A binder for RNA polymerase subunit sigma-24 faces a mixed chemical problem. The site is largely helical, with aromatic and aliphatic side chains lying close to acidic, basic and amide groups. Covering the nonpolar patches also risks burying polar groups, which then need partners to replace water. Everything said here about structures and binding comes from computational prediction, not measurement.

The target sequence, which may represent only part of the protein: MSRRHEEFEEFARTRTPQLYRSAWMLCGDAHRAEDLVQDTLAKVFVRWHRPLGGGIDNPAAYAHTALVRTYISAQRRRSNHERPTEHLPEQAATGAEHPEGAATRLTLAAALEQLAPLDRAVLVMRYLDDTSVADTAAALGVSGQAVRNRTLRALDRLRAVLGTSLDDLIESGGS

The starting nanobody: QVQLQESGGGLVQPGGSLRLSCAASGTISSTYFMGWYRQAPGKERELVASILGDELIKYAESVEGRFTISRDNVKNTLYLQMNSLKPEDTAMYYCRDFITQSWGQGTQVTVSS

The two are predicted to dock like this:
Amino acid sequence: MSRRHEEFEEFARTRTPQLYRSAWMLCGDAHRAEDLVQDTLAKVFVRWHRPLGGGIDNPAAYAHTALVRTYISAQRRRSNHERPTEHLPEQAATGAEHPEGAATRLTLAAALEQLAPLDRAVLVMRYLDDTSVADTAAALGVSGQAVRNRTLRALDRLRAVLGTSLDDLIESGGS
Amino acid sequence: QVQLQESGGGLVQPGGSLRLSCAASGTISSTYFMGWYRQAPGKERELVASILGDELIKYAESVEGRFTISRDNVKNTLYLQMNSLKPEDTAMYYCRDFITQSWGQGTQVTVSS
């Protein structure tokens, strides 16, 4: 096994938990979240092993951007083939007696399902992935103002659905 | 260009076992980053298991503990050992190479009581 493969495997091992957390919040479904993470790692792998390119300057940021972009593409395909899964047929059973972290993610992911995919993506990038407004805008192909506006609307919608603030639900330490 | 050929599907009773194989061949063939998907009638295709390198293995929650993904790098073959099969495992199973985004043609697994 080459040194580049070993370095990539170490990156994937250390980053997968955060990628999966973001994917879970985007998808609200374990199968789709797992698929999203795998597709994302494949994209990072191809970039990582590009014969003519240098290394990736910020592999974590690259991976999280790829995750969200892949999610948006997948949602378009789903929308084109669907009768939309109207109001989540897979509501988490309200037996929120999973380990504490999992129960919180299920509740938040279900609430995020009420948002348009792009609004959901903005929140995940801004609050889970700690991505700046500018970088979020660039990644999603929208303006910085659109990121700010979508953030405000999405937070208002989540507050209405959950009866509390996003910061109270996310273990971000108040940021 | 990669060609993927699945085999090993069939009809089995609940509680039974099957072993799926996926042979990879072509211009660039590798089992480095591959996975198994399944699709039941009327459902979306879903990831069942994936393997990246030697250590990064992931299973869907519904199959964890029952299925084992593995590979043979010399033969460029991916395997899925399926134990304790249930009727809900009935589906067309597909092999996928994540690097080339290639899919196999699928092999049917039917678990019926």
């Amino acid at each position: 096994m080459s040194r580049r493969h070993e370095e990539f495997e170490e990156f994937a091992r250390t980053r997968t938990p955060q990628l999966y957390r973001s994917a879970w919040m985007l998808c609200g479904d374990a199968h789709r979240a797992e698929d999203l993470v795998q597709d994302t790692l494949a994209k990072v792998f191809v970039r990582w092993h590009r014969p003519l390119g240098g290394g990736i300057d910020n592999p974590a940021a690259y991976a999280h951007t790829a995750l969200v972009r892949t999610y948006i593409s997948a949602q378009r395909r789903r929308s084109n083939h669907e009768r939309p899964t109207e109001h989540l047929p897979e509501q988490a059973a309200t037996g929120a007696e999973h380990p504490e972290g999992a129960a919180t993610r299920l509740t938040l992911a279900a609430a995020l399902e009420q948002l348009a995919p792009l609004d959901r993506a903005v929140l995940v990038m801004r609050y889970l992935d700690d991505t700046s407004v500018a970088d979020t805008a660039a990644a999603l192909g929208v303006s910085g103002q659109a990121v700010r506006n979508r953030t405000l609307r999405a937070l208002d919608r989540l507050r209405a659905v959950l009866g509390t603030s996003l910061d109270d639900l996310i273990e971000s330490g108040g940021s | 260009q990669v060609q993927l050929q699945e085999s090993g599907g069939g009809l089995v009773q609940p509680g039974g076992s099957l072993r799926l194989s996926c042979a990879a061949s072509g211009t660039i063939s590798s089992t480095y980053f591959m996975g198994w998907y399944r699709q039941a009638p009327g459902k979306e295709r879903e990831l069942v298991a994936s393997i990246l390198g030697d250590e990064l293995i992931k299973y869907a929650e519904s199959v964890e503990g029952r299925f084992t993904i593995s590979r043979d790098n010399v033969k460029n073959t991916l395997y899925l050992q399926m134990n304790s099969l249930k009727p809900e495992d009935t589906a067309m199973y597909y092999c996928r190479d994540f690097i080339t985004q290639s899919w196999g043609q699928g092999t049917q697994v039917t678990v019926s009581s």

Residues are numbered sequentially along each chain, not by an antibody scheme. Each round changes the nanobody and is compared with the baseline, the best design up to that point.

## Round 1: L56F + K58M

In the binder's CDR2 loop, Leu56 packs against the target's Glu9, Ala12 and Arg13, while Lys58 rests on its Glu34. Together the changes are predicted to strengthen binding, and both enter the baseline.

Phe56 keeps the Ala12 and Arg13 contacts and reaches the target's Thr16, whereas Met58 only grazes Thr16 and Gln38. The binder's backbone at positions 55 and 56 now hydrogen-bonds to Glu9, which loses contact with the binder's Tyr32. The broad ring may cover the helix better, but neither change can be credited separately.

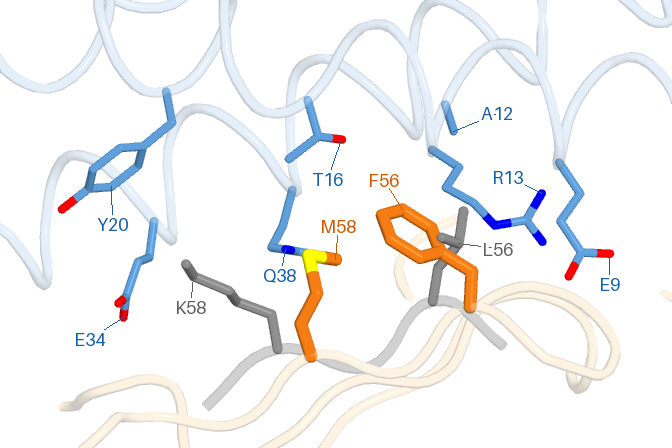
L56F + K58M near the target's Glu9, Ala12, Arg13, Thr16, Glu34 and Gln38, with old side chains gray, new ones orange and target residues blue. Each close-up shows one of several predicted models, with close polar atoms joined by dashes; the text goes by what most predictions agree on, which may be fewer bonds.

## Round 2: L52K + D54I

Also in CDR2, Leu52 lies against the target's Phe8 and Glu9, and Asp54 against its Met1. The variant is predicted to bind much worse, and no reliable arrangement of the complex emerges. Burying a lysine charge beside Phe8 could be costly, although D54I may share the blame.

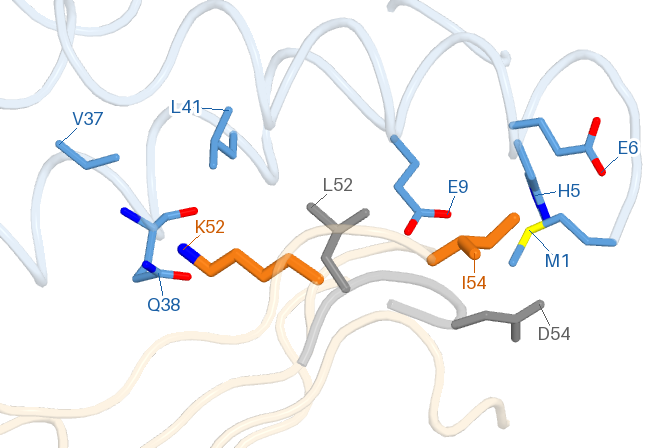
L52K + D54I, laid onto the baseline pose, near the target's Met1, His5, Glu9 and Leu41.

## Round 3: G53W + M58H

Gly53 of CDR2 only brushes the target's Met1 and Glu9, and Met58 is similarly light on Thr16 and Gln38. Predicted binding is far weaker, with the binder's placement uncertain. Tryptophan may crowd a loop suited to glycine, but this pair cannot separate that effect from the histidine's.

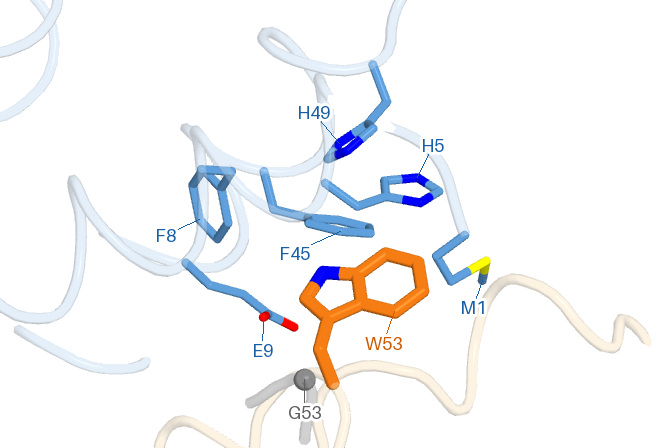
G53W near the target's Met1, His5, Phe8, Glu9 and Phe45.

## Round 4: E55G

Glu55 of CDR2 hydrogen-bonds through its backbone to the target's Glu9, while holding a like charge close to it. Glycine is predicted to diminish binding sharply, leaving no dependable model of the complex. Any relief from charge repulsion may be outweighed by a floppier loop that presents its backbone less well.

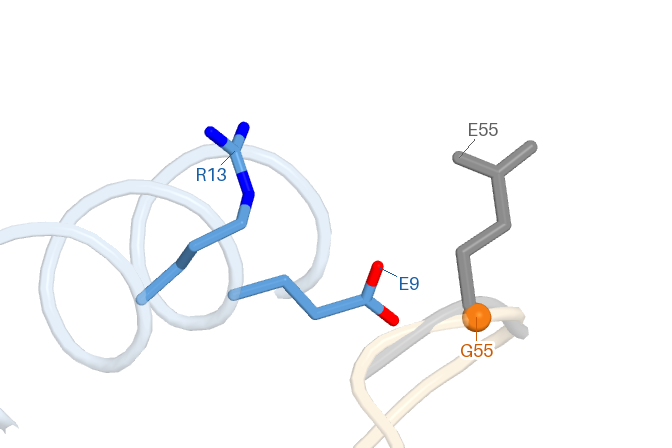
E55G beside the target's Glu9 and Arg13.

## Round 5: I99L

Ile99, in the binder's CDR3, packs against the target's Phe45. Its isomer leucine is predicted to bind far worse and cannot be placed with confidence. Both are hydrophobic and alike in size, so the position of the side-chain branch may matter.

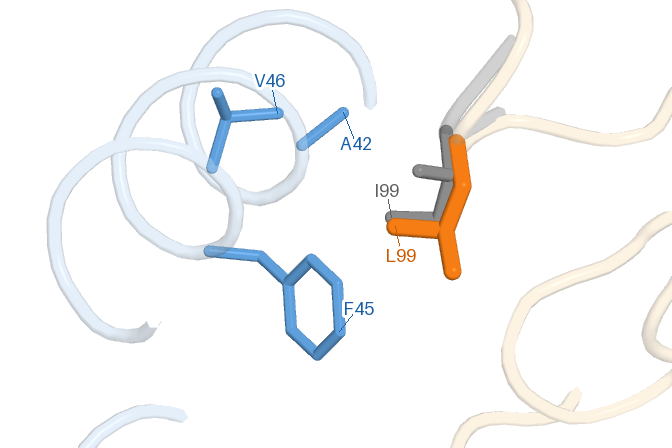
I99L, superposed on the baseline pose, near the target's Ala42, Phe45 and Val46.

## Round 6: Y32P

Tyr32 of CDR1 touches the target's Met1, His5 and Phe45 and hydrogen-bonds to the His5 backbone. Proline is predicted to weaken binding severely, and no convincing pose results. It lacks the aromatic ring and hydroxyl and restricts the backbone, any of which could explain the loss.

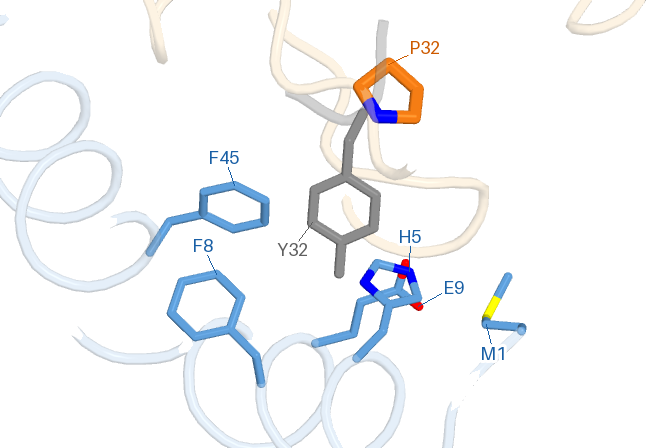
Y32P near the target's Met1, His5, Phe8, Glu9 and Phe45.

## Round 7: Y32F + F98L

These changes remove the hydroxyl from Tyr32, which bonds to the target's His5 backbone, and the ring from CDR3's Phe98, which lies on the target's Gln38. Predicted binding is much weaker, and the docking is unresolved. Either the lost hydrogen bond or poorer cover of Gln38 could be responsible.

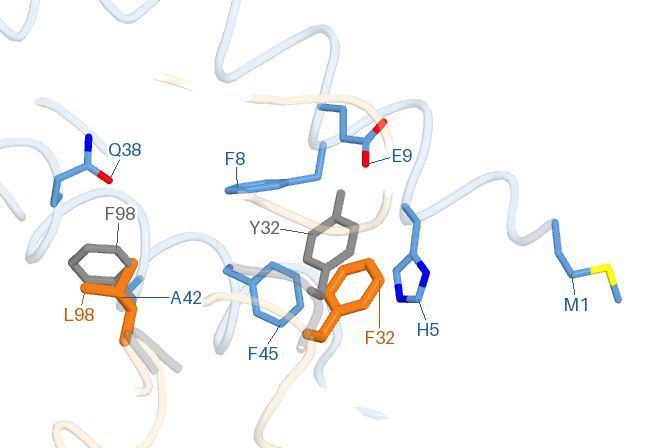
Y32F + F98L near the target's His5, Phe8, Gln38 and Phe45.

## Round 8: G53W

Gly53, with its faint contact to the target's Met1 and Glu9, now changes alone. The design is predicted to bind far worse, again without a trustworthy pose. Tryptophan is therefore enough to account for the loss in round 3, probably because the loop needs glycine's small size or backbone freedom.

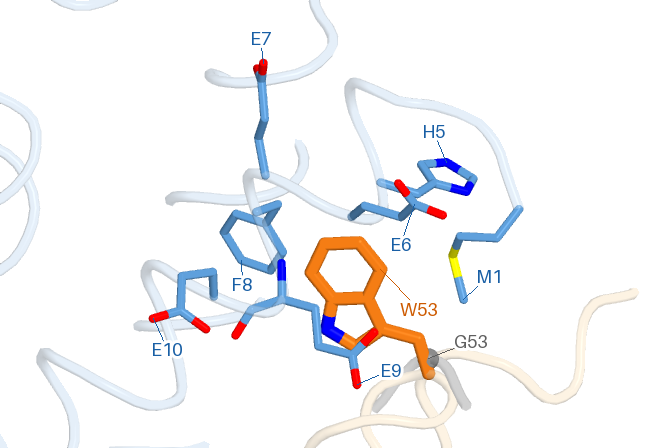
G53W, overlaid on the baseline pose, near the target's Met1, His5, Phe8 and Glu9.

## Round 9: R96Y

Arg96 of CDR3 forms salt bridges with the target's Asp35 and Asp39. Tyrosine is predicted to diminish binding greatly, and the partners find no well-defined fit. A neutral ring presumably leaves these acidic groups without the countercharge they need at the interface.

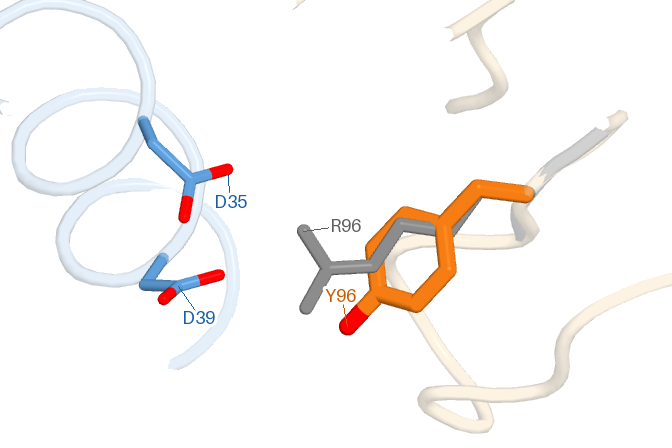
R96Y, placed on the baseline pose, beside the target's Asp35 and Asp39.

## Round 10: D54P

The binder's Asp54 rests against the target's Met1. With proline, predicted binding is far weaker and the geometry of the complex is in doubt. Proline has no backbone NH and limits how the chain can turn, so it may disturb the stretch of CDR2 that meets the target's Glu9.

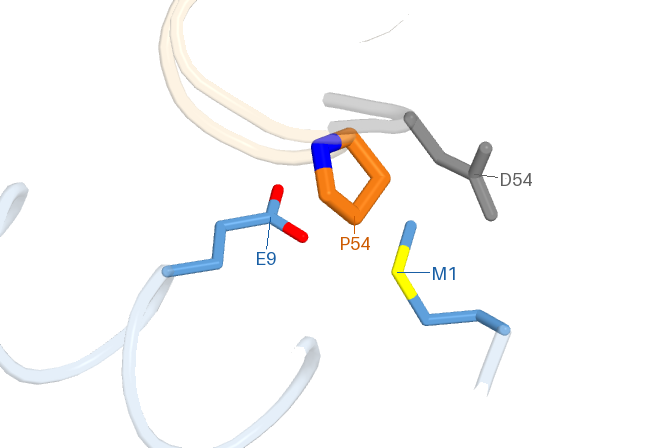
D54P, mapped onto the baseline pose, near the target's Met1 and Glu9.

## Round 11: Y32K

Lysine replaces the binder's Tyr32 amid the target's Met1, His5 and Phe45. The change is predicted to weaken binding greatly, with no credible pose. A flexible, charged chain is probably a poor substitute for a flat ring bearing a precisely placed hydroxyl.

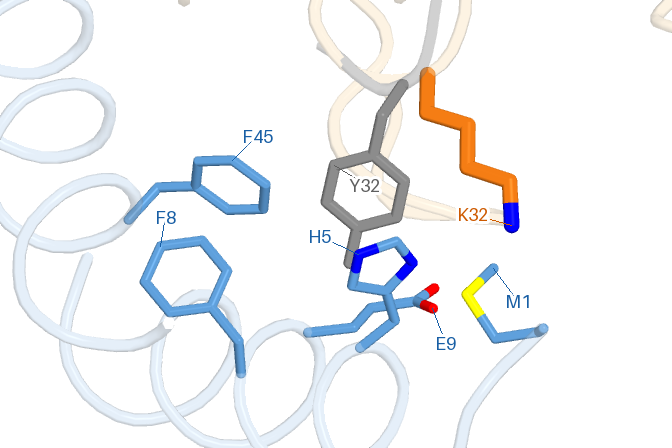
Y32K, set on the baseline pose, near the target's Met1, His5, Phe8 and Phe45.

## Round 12: D54E

The binder's Asp54, in contact with the target's Met1, is lengthened by a methylene group. This is predicted to boost binding, and the baseline now carries L56F + K58M + D54E.

The backbone of Glu54 hydrogen-bonds to the target's Glu9, and the binder's Leu52 gains contact with the target's Leu41. As the charge is unchanged, the benefit likely comes from a small adjustment that seats the loop better.

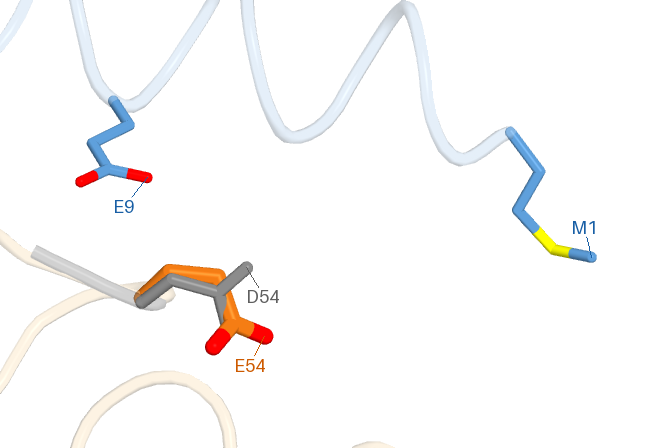
D54E near the target's Met1 and Glu9.

## Round 13: I99K

The binder's Ile99, resting on the target's Phe45, becomes lysine. Predicted binding is weaker.

Lys99 still packs on Phe45, but contacts shift elsewhere. The binder's Phe33 reaches Phe45, and the backbones of its Leu47 and Glu61 bond to the target's Asp35 and Glu34, respectively. Meanwhile the binder's Tyr37 loses Asp35 and its Leu52 loses Leu41. The new contacts apparently do not repay these losses.

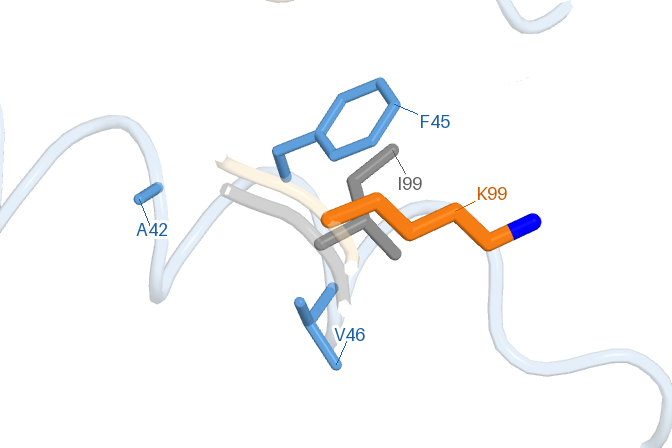
I99K near the target's Ala42, Phe45 and Val46.

## Round 14: L52I + I99L

The binder's Leu52 contacts the target's Phe8, Glu9 and Leu41, and its Ile99 contacts Phe45. Swapping each for its isomer is predicted to weaken binding substantially.

Ile52 retains only Phe8, and the binder's Phe56 loses its backbone bond to Glu9. Leu99 touches both Ala42 and Phe45 of the target. Poorer CDR2 packing may contribute, but I99L was already unfavorable alone, so the cost of L52I is unclear.

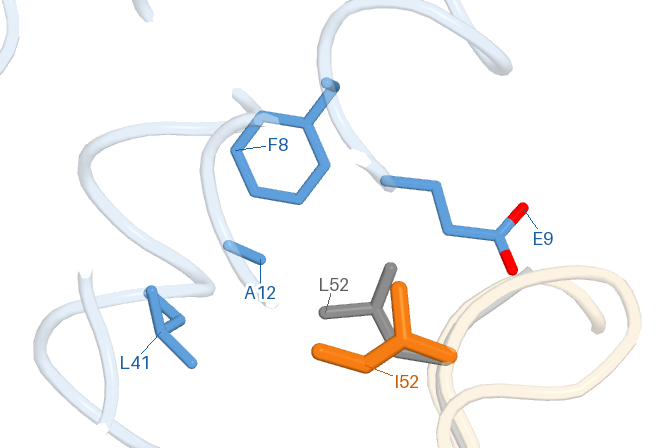
L52I near the target's Phe8, Glu9, Ala12 and Leu41.

## Round 15: Y32S

In this baseline, the binder's Tyr32 packs against the target's His5, Phe8 and Phe45 and bonds to the His5 backbone. The serine variant is predicted to bind much worse.

Ser32 touches only Phe45, its hydroxyl presumably too close to the main chain to reach His5. The binder's Leu52 also loses Glu9 and Leu41, and its Phe56 no longer bonds to Glu9, suggesting that tyrosine helps seat CDR2.

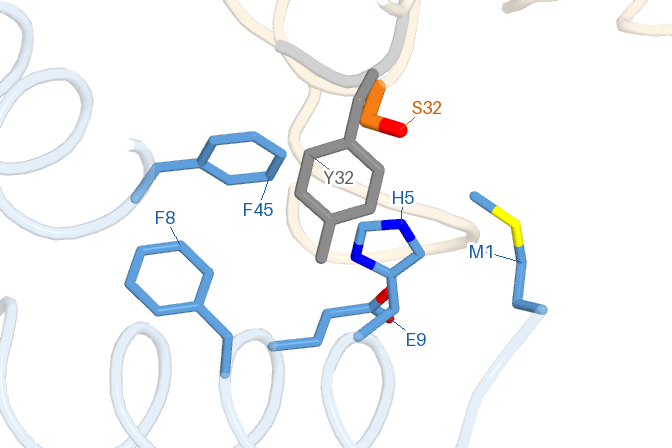
Y32S near the target's His5, Phe8, Glu9 and Phe45.

## Round 16: Y32L

Leucine now replaces the binder's Tyr32 against the target's His5, Phe8 and Phe45. Predicted binding is far weaker.

Leu32 keeps His5 and Phe45 but loses Phe8 and the hydrogen bond, while the binder's Leu52 again loses Glu9 and Leu41. Nonpolar bulk alone seems unable to do tyrosine's job.

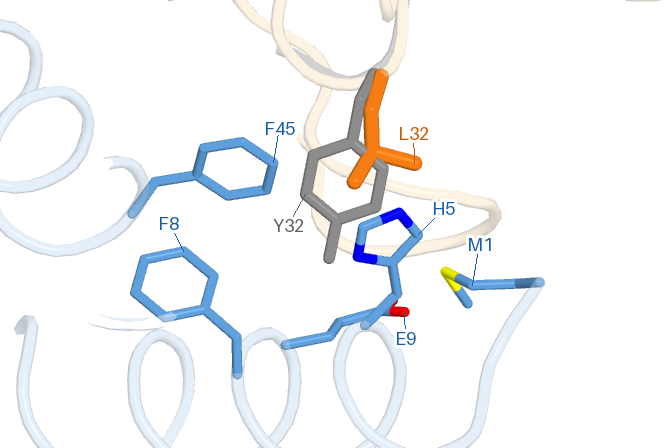
Y32L near the target's His5, Phe8, Glu9 and Phe45.

## Round 17: I57R

Ile57 lies in CDR2 but makes no persistent contact with the target. Arginine is predicted to strengthen binding, and I57R joins the baseline.

Arg57 has no steady target contact either, although the binder's Tyr32 gains a hydrogen bond to the backbone of the target's Glu9. The contacts do not explain how this comes about; an indirect effect on loop shape or overall charge is possible.

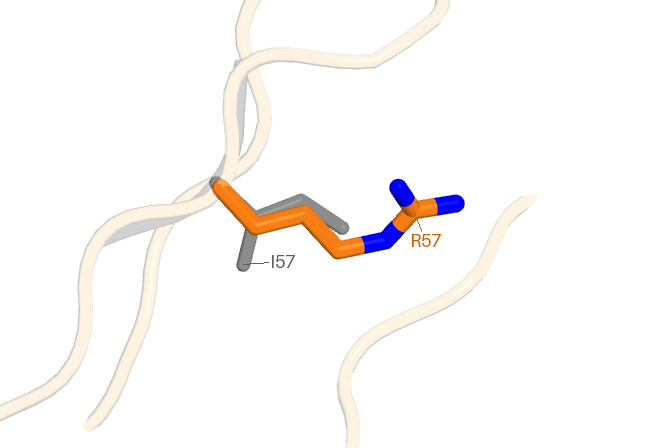
I57R, with no target residue close enough to be drawn.

## Round 18: Y32L + I99K

The binder's Tyr32 now packs on the target's Met1, His5, Phe8 and Phe45 and bonds to the backbone of His5 and Glu9. Its Ile99 touches the target's Ala42 and Phe45. The pair of changes is predicted to diminish binding.

Leu32 retains only His5, and Lys99 only Phe45. Some contacts form elsewhere, including the binder's Met58 on the target's Leu41, but Tyr37 again loses its hydrogen bond to the target's Asp35. Both changes were unfavorable alone, and the contacts do not show why this loss is milder than that of Y32L on the earlier baseline.

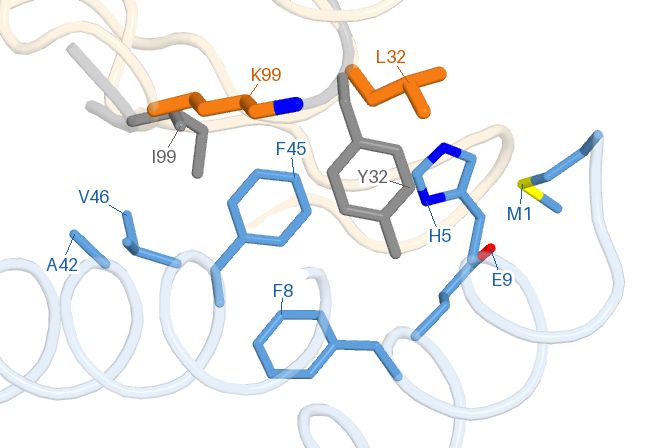
Y32L + I99K near the target's His5, Phe8, Ala42 and Phe45.

## The final design

The best design is that of round 17, carrying D54E + L56F + I57R + K58M, all in CDR2. It is predicted to bind far better than the starting nanobody, and its interface is modelled with confidence.

Its sequence: QVQLQESGGGLVQPGGSLRLSCAASGTISSTYFMGWYRQAPGKERELVASILGEEFRMYAESVEGRFTISRDNVKNTLYLQMNSLKPEDTAMYYCRDFITQSWGQGTQVTVSS

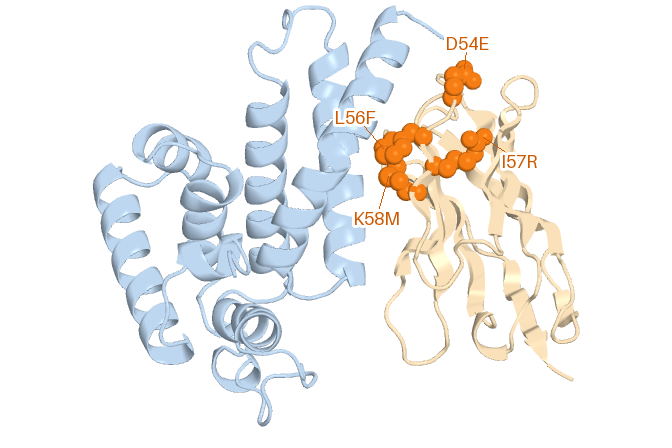
The final complex, with the target pale blue, the binder pale orange and the side chains that differ from the start as orange spheres.

## What the target wants from a binder

The predictions favor tyrosine at binder position 32, where it combines packing on the target's Met1, His5, Phe8 and Phe45 with hydrogen bonds to the target backbone. They also favor isoleucine at 99, against Ala42 and Phe45, and arginine at 96, opposite Asp39.

In CDR2, they favor a loop that offers its backbone at positions 54 to 56 to the target's Glu9, with glycine at 53, glutamate at 54 and 55, and arginine at 57. Leu52 and Phe56 supply nonpolar packing alongside, though neither was changed alone.

The binder's Phe33, Leu47 and Phe98 cover the target's Gln38, to which Ser50 hydrogen-bonds. Framework residues Tyr37, Glu44 and Glu46 pair with the target's Asp35, Arg32 and His31, respectively. The importance of these contacts is not tested individually.

The predictions argue against replacing Tyr32, removing the charge at 96, or placing tryptophan at 53, proline at 54 or glycine at 55. Even a conservative swap deserves caution: at position 99, leucine is predicted to weaken binding more than lysine does.